Designing a minibinder against Phage Tail Protein X

The surface that the binder covers on Phage Tail Protein X, a target from bacteria, is made of short helices and the loops beside them. It mixes greasy side chains with acidic and basic ones. The binder has 90 residues and starts with two helices and their connecting loop against this surface. All the structures and binding effects here come from computation, and none is measured.

Target sequence: MDRKVDIYTTLQGDMWDGISHKVYGSDRYSMELIKANIRYANVVKFSSGIDLICPDIPSTSEILPPWRQQ

Starting binder: SEDEEEELERLEEEYDIRRSTIRFYRRRLARAARGEEEEEEEEEEAGFALSTAEDLFRARRMLRRFLRYNREMAPYLARKRAALAARRAA

Structure prediction before any mutation:
């Protein structure tokens, strides 16, 4: 395995934006989390004890989508 | 180039995942609005009912963000598809 993979175990009431904030310091990485954990893509509010894969995001600095770049 | 084709494929996949996630959020919010969420959703899934005002606020905020993102992304995808099609026709 050439990638580092961290695991986040959910708490009762977690949602994707809050998890993104806890793991990456910002809520803007929710889709990256969902893409890595597609089996849970239908979850809006988590129960406790679910293990989510937290991918290494190449840069946590401010990366804009292509259509927002100057 | 092949880099542009790979990028388009990744972006289209992301768009589709977000579209599916939007559908799940809408379904949950509609159920909560009818008062059914608390009593019916005992599934094997990792999910839990939207029952508090905070739950609804957070879920609606997420839905708005997903909708805005795909609304902006769609015309960009259309432009990239058209550009690749024009290259192949040349």
């Amino acid at each position: 395995m050439d990638r580092k993979v961290d695991i986040y175990t959910t708490l009762q009431g977690d949602m994707w934006d809050g998890i993104s904030h806890k793991v990456y310091g910002s809520d803007r990485y929710s889709m990256e989390l969902i893409k890595a954990n597609i089996r849970y893509a239908n979850v809006v509010k988590f129960s406790s004890g679910i293990d989510l894969i937290c991918p290494d995001i190449p840069s946590t600095s401010e990366i804009l989508p292509p259509w927002r770049q100057q | 180039s092949e880099d542009e084709e790979e990028e388009l494929e990744r972006l289209e996949e992301e768009y589709d995942i977000r579209r599916s996630t939007i559908r799940f959020y809408r379904r949950r919010l509609a159920r909560a609005a009818r008062g059914e969420e608390e009593e019916e959703e005992e599934e094997e899934e990792a999910g839990f009912a939207l029952s508090t005002a905070e739950d609804l606020f957070r879920a609606r905020r997420m839905l708005r963000r997903f909708l805005r993102y795909n609304r902006e992304m769609a015309p960009y995808l259309a432009r990239k598809r058209a550009a690749l099609a024009a290259r192949r026709a040349a």

At the outset, the binder's first helix lies along target Met31, Ile38 and Val44. Its second helix runs from target Lys45 and Met15, past Asp17 and Asp27, to Trp67. Each mutant carries one or more swaps and is compared with the parent, the best design so far. Swapped residues always belong to the binder.

1. With methionine in place of Ala46, histidine in place of Arg58 and tryptophan in place of Tyr76, the mutant is predicted to perform worse than the parent. Loop residue Met46 loses contact with target Tyr40. On the second helix, Trp76 still meets target Pro66 and Trp67, but His58 gives up a salt bridge to Asp17 and a hydrogen bond to Gly13. Histidine is shorter and mostly uncharged, a plausible but unisolated cause.

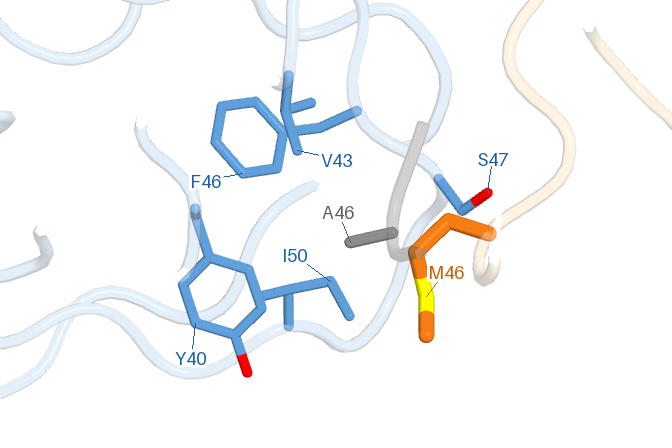
Methionine in place of Ala46 near target Tyr40, Ser47 and Ile50, with the old side chain gray, the new one orange and target residues blue. In every panel, a dashed line is a polar contact in that particular model; the discussion ignores those that don't recur across predictions.

2. With phenylalanine in place of Leu50, predicted binding is weaker than for the parent. Both side chains reach from the loop to target Val44 and Lys45, so the ring finds no new partner. Farther off, binder Glu14 loses its salt bridge to target Lys35, though the contacts do not reveal why.

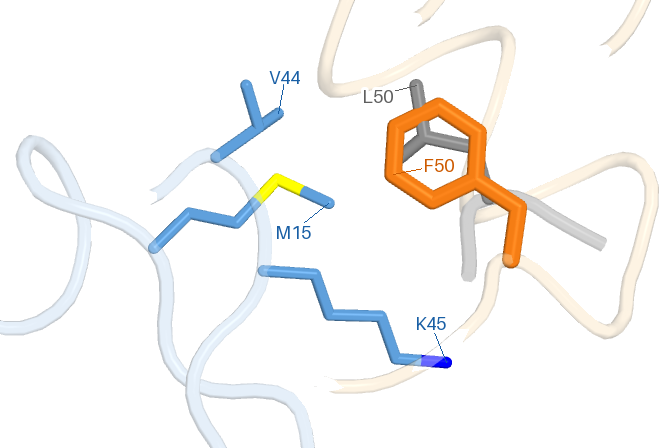
Phenylalanine in place of Leu50, with target Met15, Val44 and Lys45.

3. With tryptophan in place of Arg28, computed affinity rises. On the first helix, arginine touches target Val44, whereas tryptophan covers both Val44 and Lys45. A broad, neutral ring probably suits the valine and the lysine's hydrocarbon stem better than another positive charge does. Although binder Ala46 lets go of target Tyr40 and Ser47, this mutant becomes the parent.

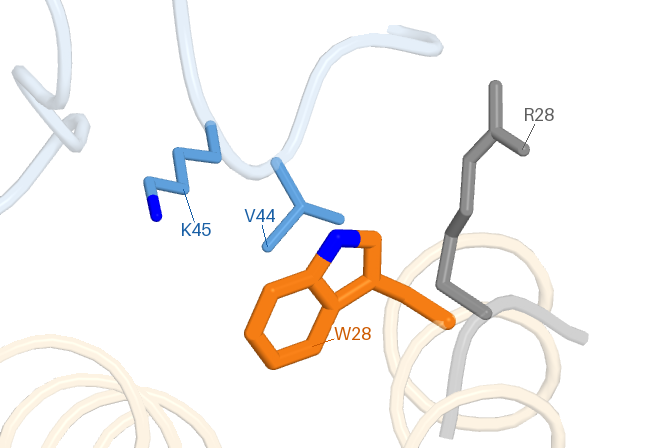
Tryptophan in place of Arg28, with target Val44 and Lys45.

4. The thing to know about glutamine in place of Ser20 is that it leaves the predicted interaction about where it is. Neither side chain at this first-helix position makes lasting contact with the target, and the parent is retained.

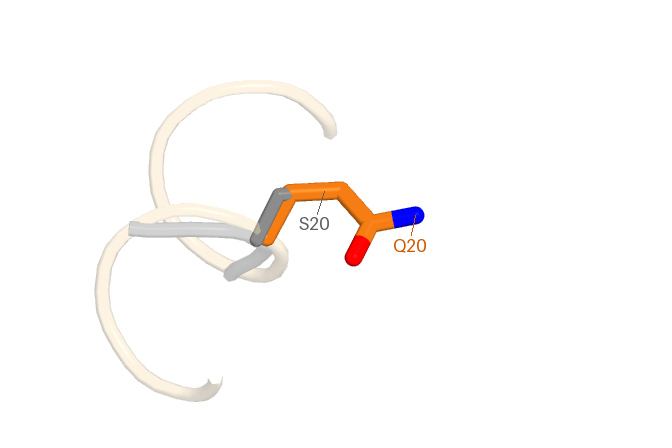
Glutamine in place of Ser20, with no target residue near enough to draw.

5. For arginine in place of Met62, the computed verdict is much weaker binding. Methionine, in the middle of the second helix, rests against target Asp17. Arginine instead meets Trp16 and hydrogen-bonds to Ser30, while binder Arg58 loses its bridge to Asp17 and Phe66 leaves target Met31. The likely lesson is that a long, charged side chain here disturbs its neighbors, even while making a bond of its own.

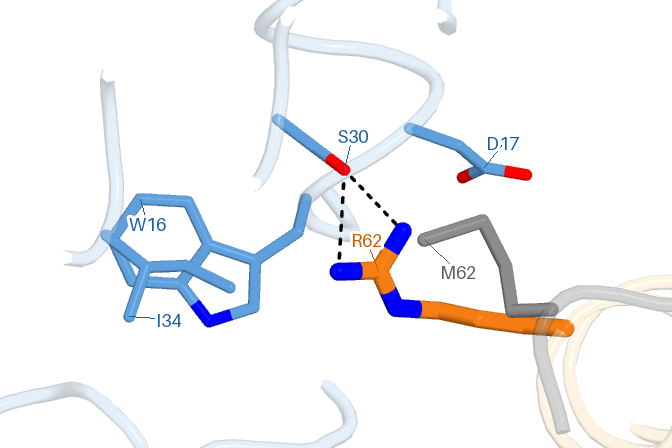
Arginine in place of Met62, with target Trp16, Asp17, Ser30 and Ile34.

6. Our model suggests that tryptophan in place of Asp55, lysine in place of Met62 and phenylalanine in place of Glu72 greatly hinder recognition. The mutant cannot be placed reliably on the target, so its contacts are unknown. The swaps remove second-helix side chains that bridge to target Lys45, touch Asp17 and hydrogen-bond to Trp67, respectively. A positive charge at 62 is again suspect, but any swap could contribute.

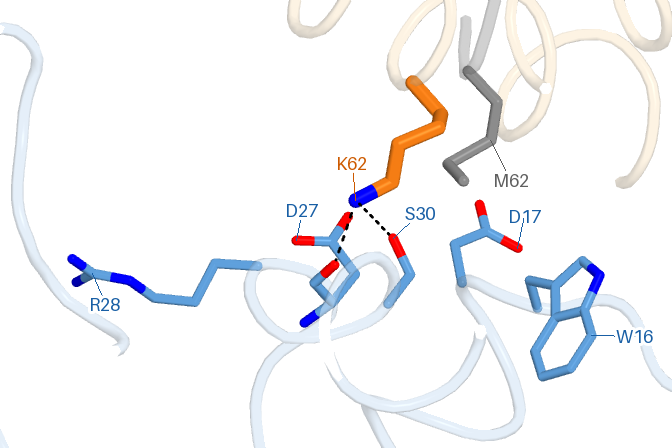
Lysine in place of Met62, with target Trp16, Asp17, Asp27 and Ser30.

7. With arginine in place of Glu14, serine in place of Phe24 and lysine in place of Tyr25, the mutant fares worse in the prediction. Along the first helix, Arg14 pairs with target Glu32 but brings a like charge close to Lys35, the former salt-bridge partner. Ser24 hydrogen-bonds to target Asn42 but loses Ala41, and Lys25 leaves Trp16 and only grazes Val44. Repulsion and lost aromatic contact may both count.

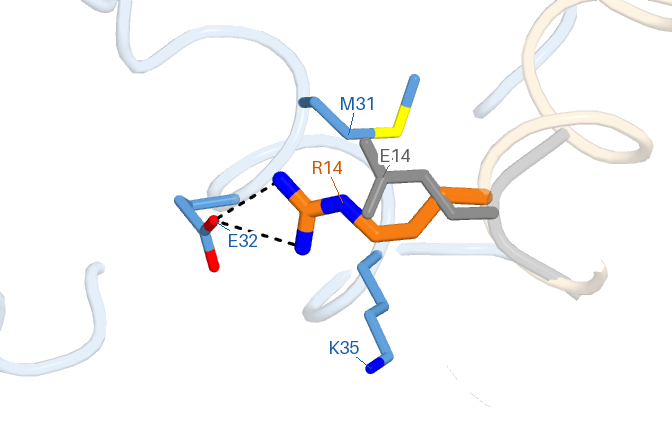
Arginine in place of Glu14, with target Met31, Glu32 and Lys35.

8. With phenylalanine in place of Ile17, leucine in place of Phe48 and isoleucine in place of Glu72, modelled binding is weaker. Phe17, on the first helix, extends its reach from target Ile38 to Met31, Ile34, Lys35 and Ala41, while loop position 48 stays out of contact. Ile72 cannot hydrogen-bond to target Trp67, and binder Tyr76 also leaves that ring. Wider contact in one place does not guarantee a better design.

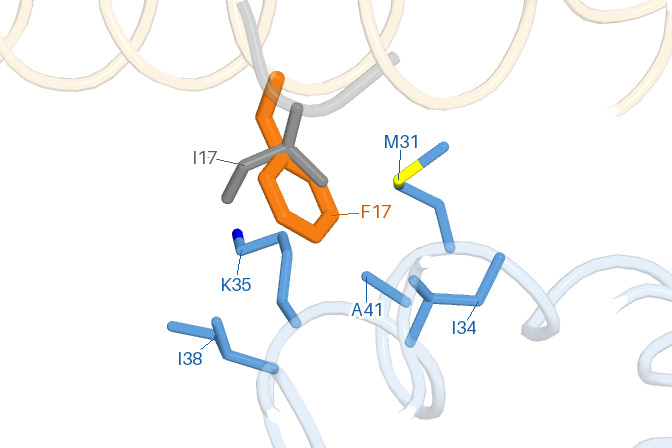
Phenylalanine in place of Ile17, with target Met31, Ile34, Lys35, Ile38 and Ala41.

9. With lysine in place of Ile17, arginine in place of Ala59 and glutamate in place of Phe66, predicted affinity falls sharply. No trustworthy arrangement of the complex emerges. In the parent, these positions lie against target Ile38, near Met15 and against Met31, respectively. Charges beside such greasy partners are probably costly, though the blame cannot be divided.

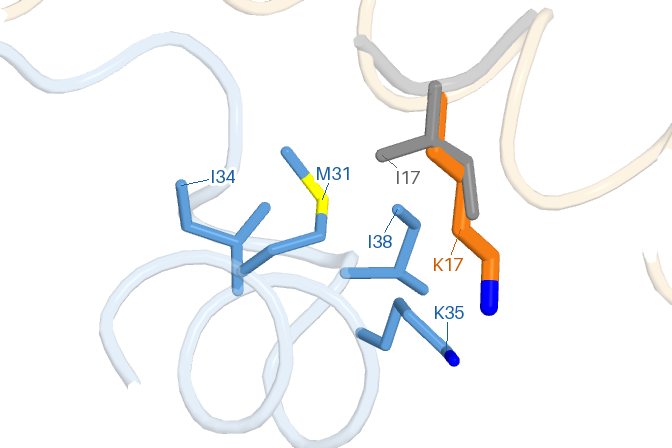
Lysine in place of Ile17, overlaid on the parent's pose, with target Met31, Ile34, Lys35 and Ile38.

10. The point about valine in place of Glu14 is that it weakens the computed interaction. Valine cannot pair with target Lys35 and merely brushes Met31. Binder Glu13 takes over the salt bridge without rescuing the result, which suggests that the acid is better placed at 14.

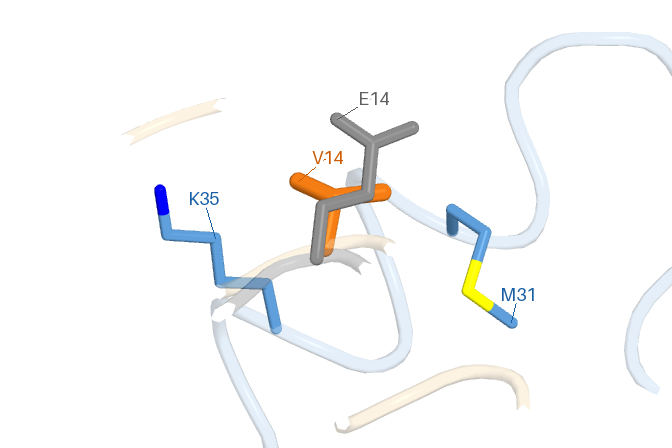
Valine in place of Glu14, with target Met31 and Lys35.

11. For leucine in place of Ile17, leucine in place of Asp55 and lysine in place of Arg58, the prediction is much weaker binding. Leu17 spreads over target Met31, Ile34, Lys35 and Ile38. However, Leu55 touches target Lys45 without a salt bridge, Lys58 keeps Met15 but misses Asp17, and binder Glu14 parts from Lys35. The combined loss of charge pairs plausibly outweighs the extra greasy contact.

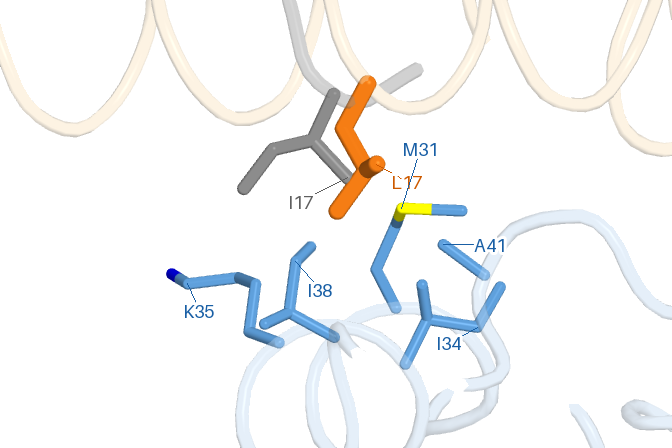
Leucine in place of Ile17, with target Met31, Ile34, Lys35 and Ile38.

12. Our model suggests that tyrosine in place of Glu14, arginine in place of Ala59 and leucine in place of Tyr69 severely impair recognition. The binder's position becomes uncertain. The swaps remove the acid facing target Lys35 and the second-helix ring lying against Pro65 and Trp67. Arg59 also appears in mutant 9, so crowding near target Met15 is possible, but that swap is never tested alone.

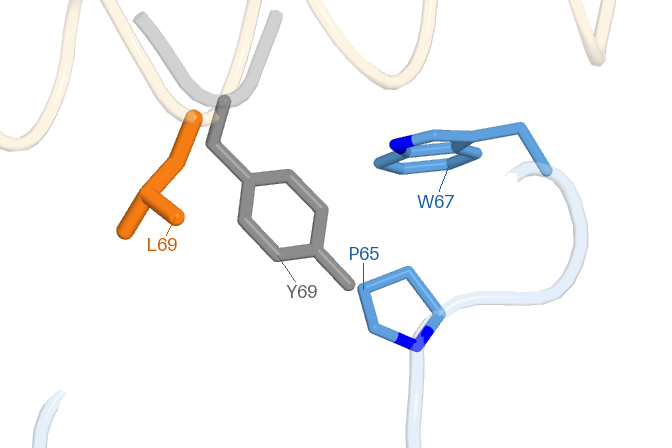
Leucine in place of Tyr69, overlaid on the parent's pose, with target Pro65 and Trp67.

13. With glycine in place of Glu43, the mutant is predicted to perform on par with the parent. This loop position has no regular target partner before or after. Binder Arg61 gains a salt bridge to target Asp27 with no clear benefit, and the swap is not kept.

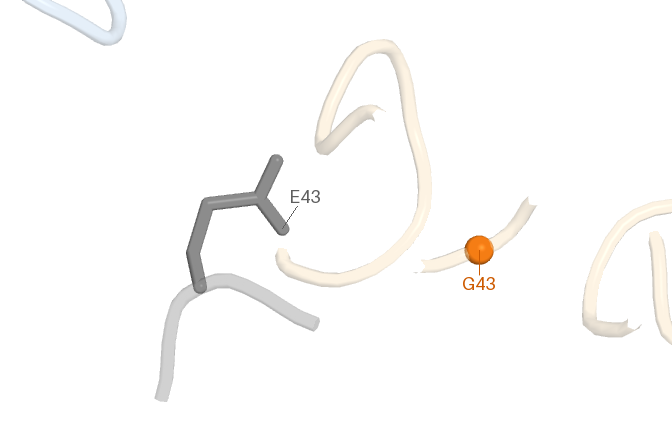
Glycine in place of Glu43, with the parent overlaid on the new pose and no target residue near enough to draw.

14. With leucine in place of Ile17, threonine in place of Phe24 and proline in place of Glu37, expected binding is about the same. Leu17 trades target Ile38 for Met31, Ile34 and Lys35, Thr24 keeps Asn42 but loses Ala41, and position 37 stays clear of the target. The parent stands, and leucine at 17 now looks an unlikely sole cause of the drop in mutant 11.

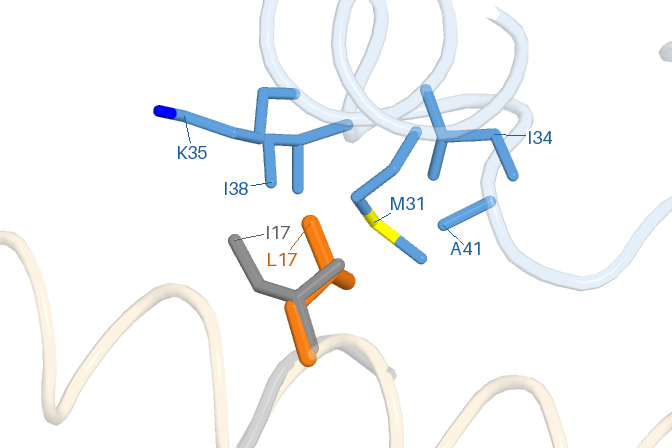
Leucine in place of Ile17, with target Met31, Ile34, Lys35, Ile38 and Ala41.

15. With phenylalanine in place of Tyr76, computed affinity stays roughly where it is. Either ring lies against target Pro66 and Trp67, so the tyrosine hydroxyl seems dispensable. The parent is unchanged.

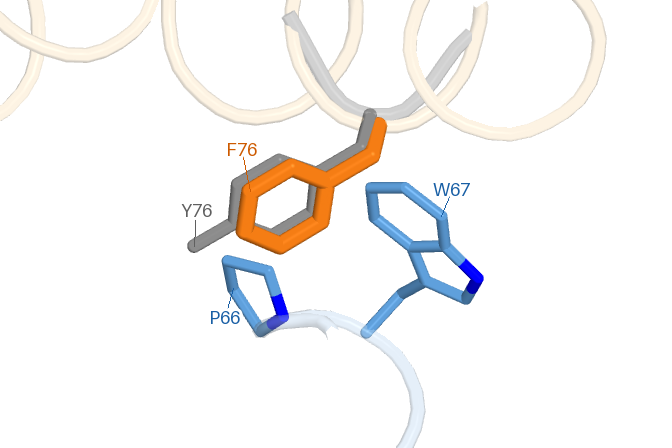
Phenylalanine in place of Tyr76, with target Pro66 and Trp67.

16. Taken together, glutamine in place of Tyr25, glutamine in place of Glu72 and asparagine in place of Arg79 leave the predicted interaction much as it is. Gln25 loses target Trp16 and only skims Val44, Gln72 preserves the hydrogen bond to Trp67, and position 79 has no partner. Binder Arg58 and Arg61 lose their bridges to target Asp17 as Arg58 bonds to the Gly13 backbone, so those bridges are not always essential. None of the swaps is kept here.

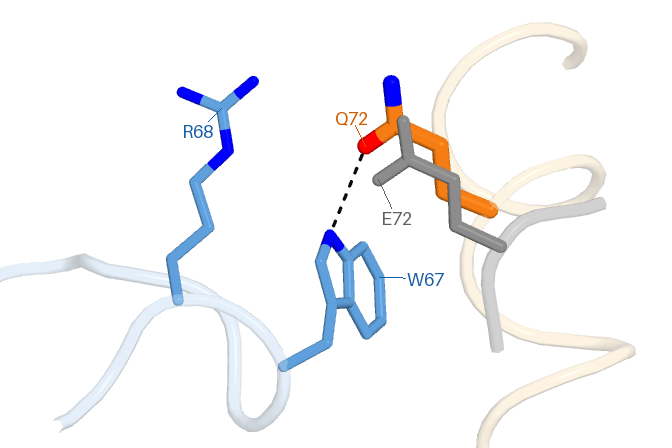
Glutamine in place of Glu72, with target Trp67 and Arg68.

17. For threonine in place of Phe24 alone, the computed verdict is no real change. As in mutant 14, threonine keeps target Asn42 and gives up Ala41. The large ring apparently contributes little, and the parent stays.

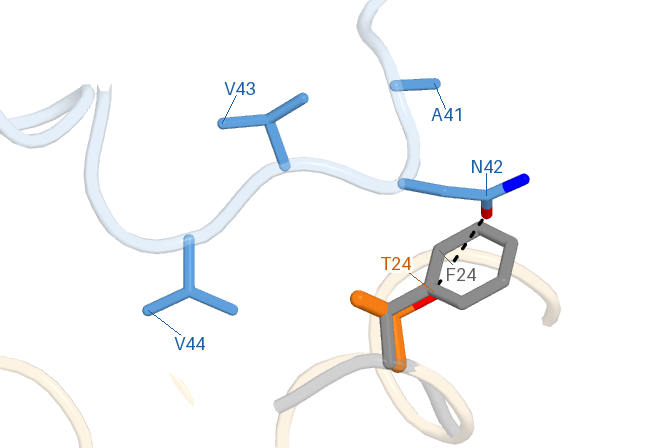
Threonine in place of Phe24, with target Ala41, Asn42, Val43 and Val44.

18. Our model suggests that serine in place of Glu42, glutamate in place of Asp55 and glutamine in place of Glu72 enhance recognition. Loop position 42 stays out of contact, and Gln72 holds target Trp67 as glutamate does. Glu55, longer by one carbon, keeps target Met15 and the Lys45 salt bridge while also settling against that lysine's side chain. This is an attractive explanation, though no mutant isolates it. All three swaps pass into the new parent.

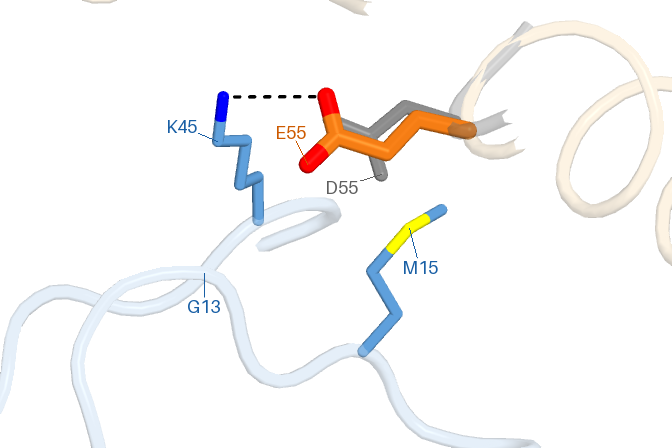
Glutamate in place of Asp55, with target Gly13, Met15 and Lys45.

19. With valine in place of Arg18, glutamine in place of Trp28 and aspartate in place of Glu55, the mutant is predicted to perform far worse. Val18, on the first helix, still touches target Met31, but Gln28 loses Lys45, and Asp55 keeps its salt bridge while losing Met15. The binder shifts, and its Gln72 no longer hydrogen-bonds to target Trp67. Losing the tryptophan probably matters, given mutant 3, though the other swaps may share the blame.

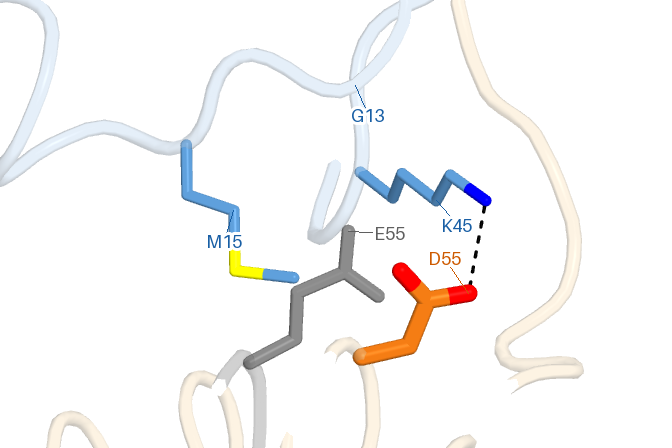
Aspartate in place of Glu55, with target Gly13, Met15 and Lys45.

The best design overall is mutant 18, which carries Trp28, Ser42, Glu55 and Gln72. It is predicted to bind far better than the starting design, with a confidently modelled interface.

Final binder: SEDEEEELERLEEEYDIRRSTIRFYRRWLARAARGEEEEEESEEEAGFALSTAEELFRARRMLRRFLRYNRQMAPYLARKRAALAARRAA

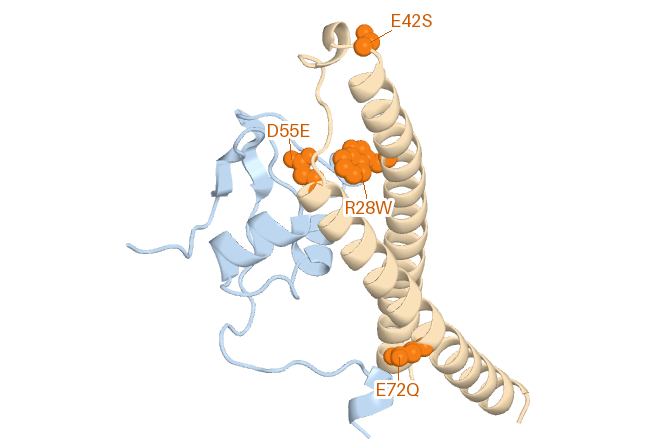
The whole final complex, with the target pale blue, the binder pale orange and side chains that differ from the start as orange spheres.

The predictions favor a binder that covers target Val44 and Lys45 with tryptophan at position 28 and offers Lys45 an acid at 55, possibly best as glutamate. They also favor glutamate at 14 opposite target Lys35, and methionine over a basic residue at 62. The best design keeps binder Arg58, Arg61 and Arg65 facing target Asp17 and Asp27, and greasy side chains at 17 and 66 against target Ile38 and Met31. Around target Trp67, it uses aromatic rings at 69 and 76, methionine at 73 and a hydrogen-bonding side chain at 72. These choices are less directly tested.

Binder positions 20, 24 and 43 tolerate the swaps tried singly, and 76 accepts phenylalanine. The predictions argue against removing the acid at 14, putting phenylalanine at 50 or adding positive charge at 62. From combined swaps only, they also caution against arginine at 59, charges at 17 and 66, and greasy replacements at 55 and 72.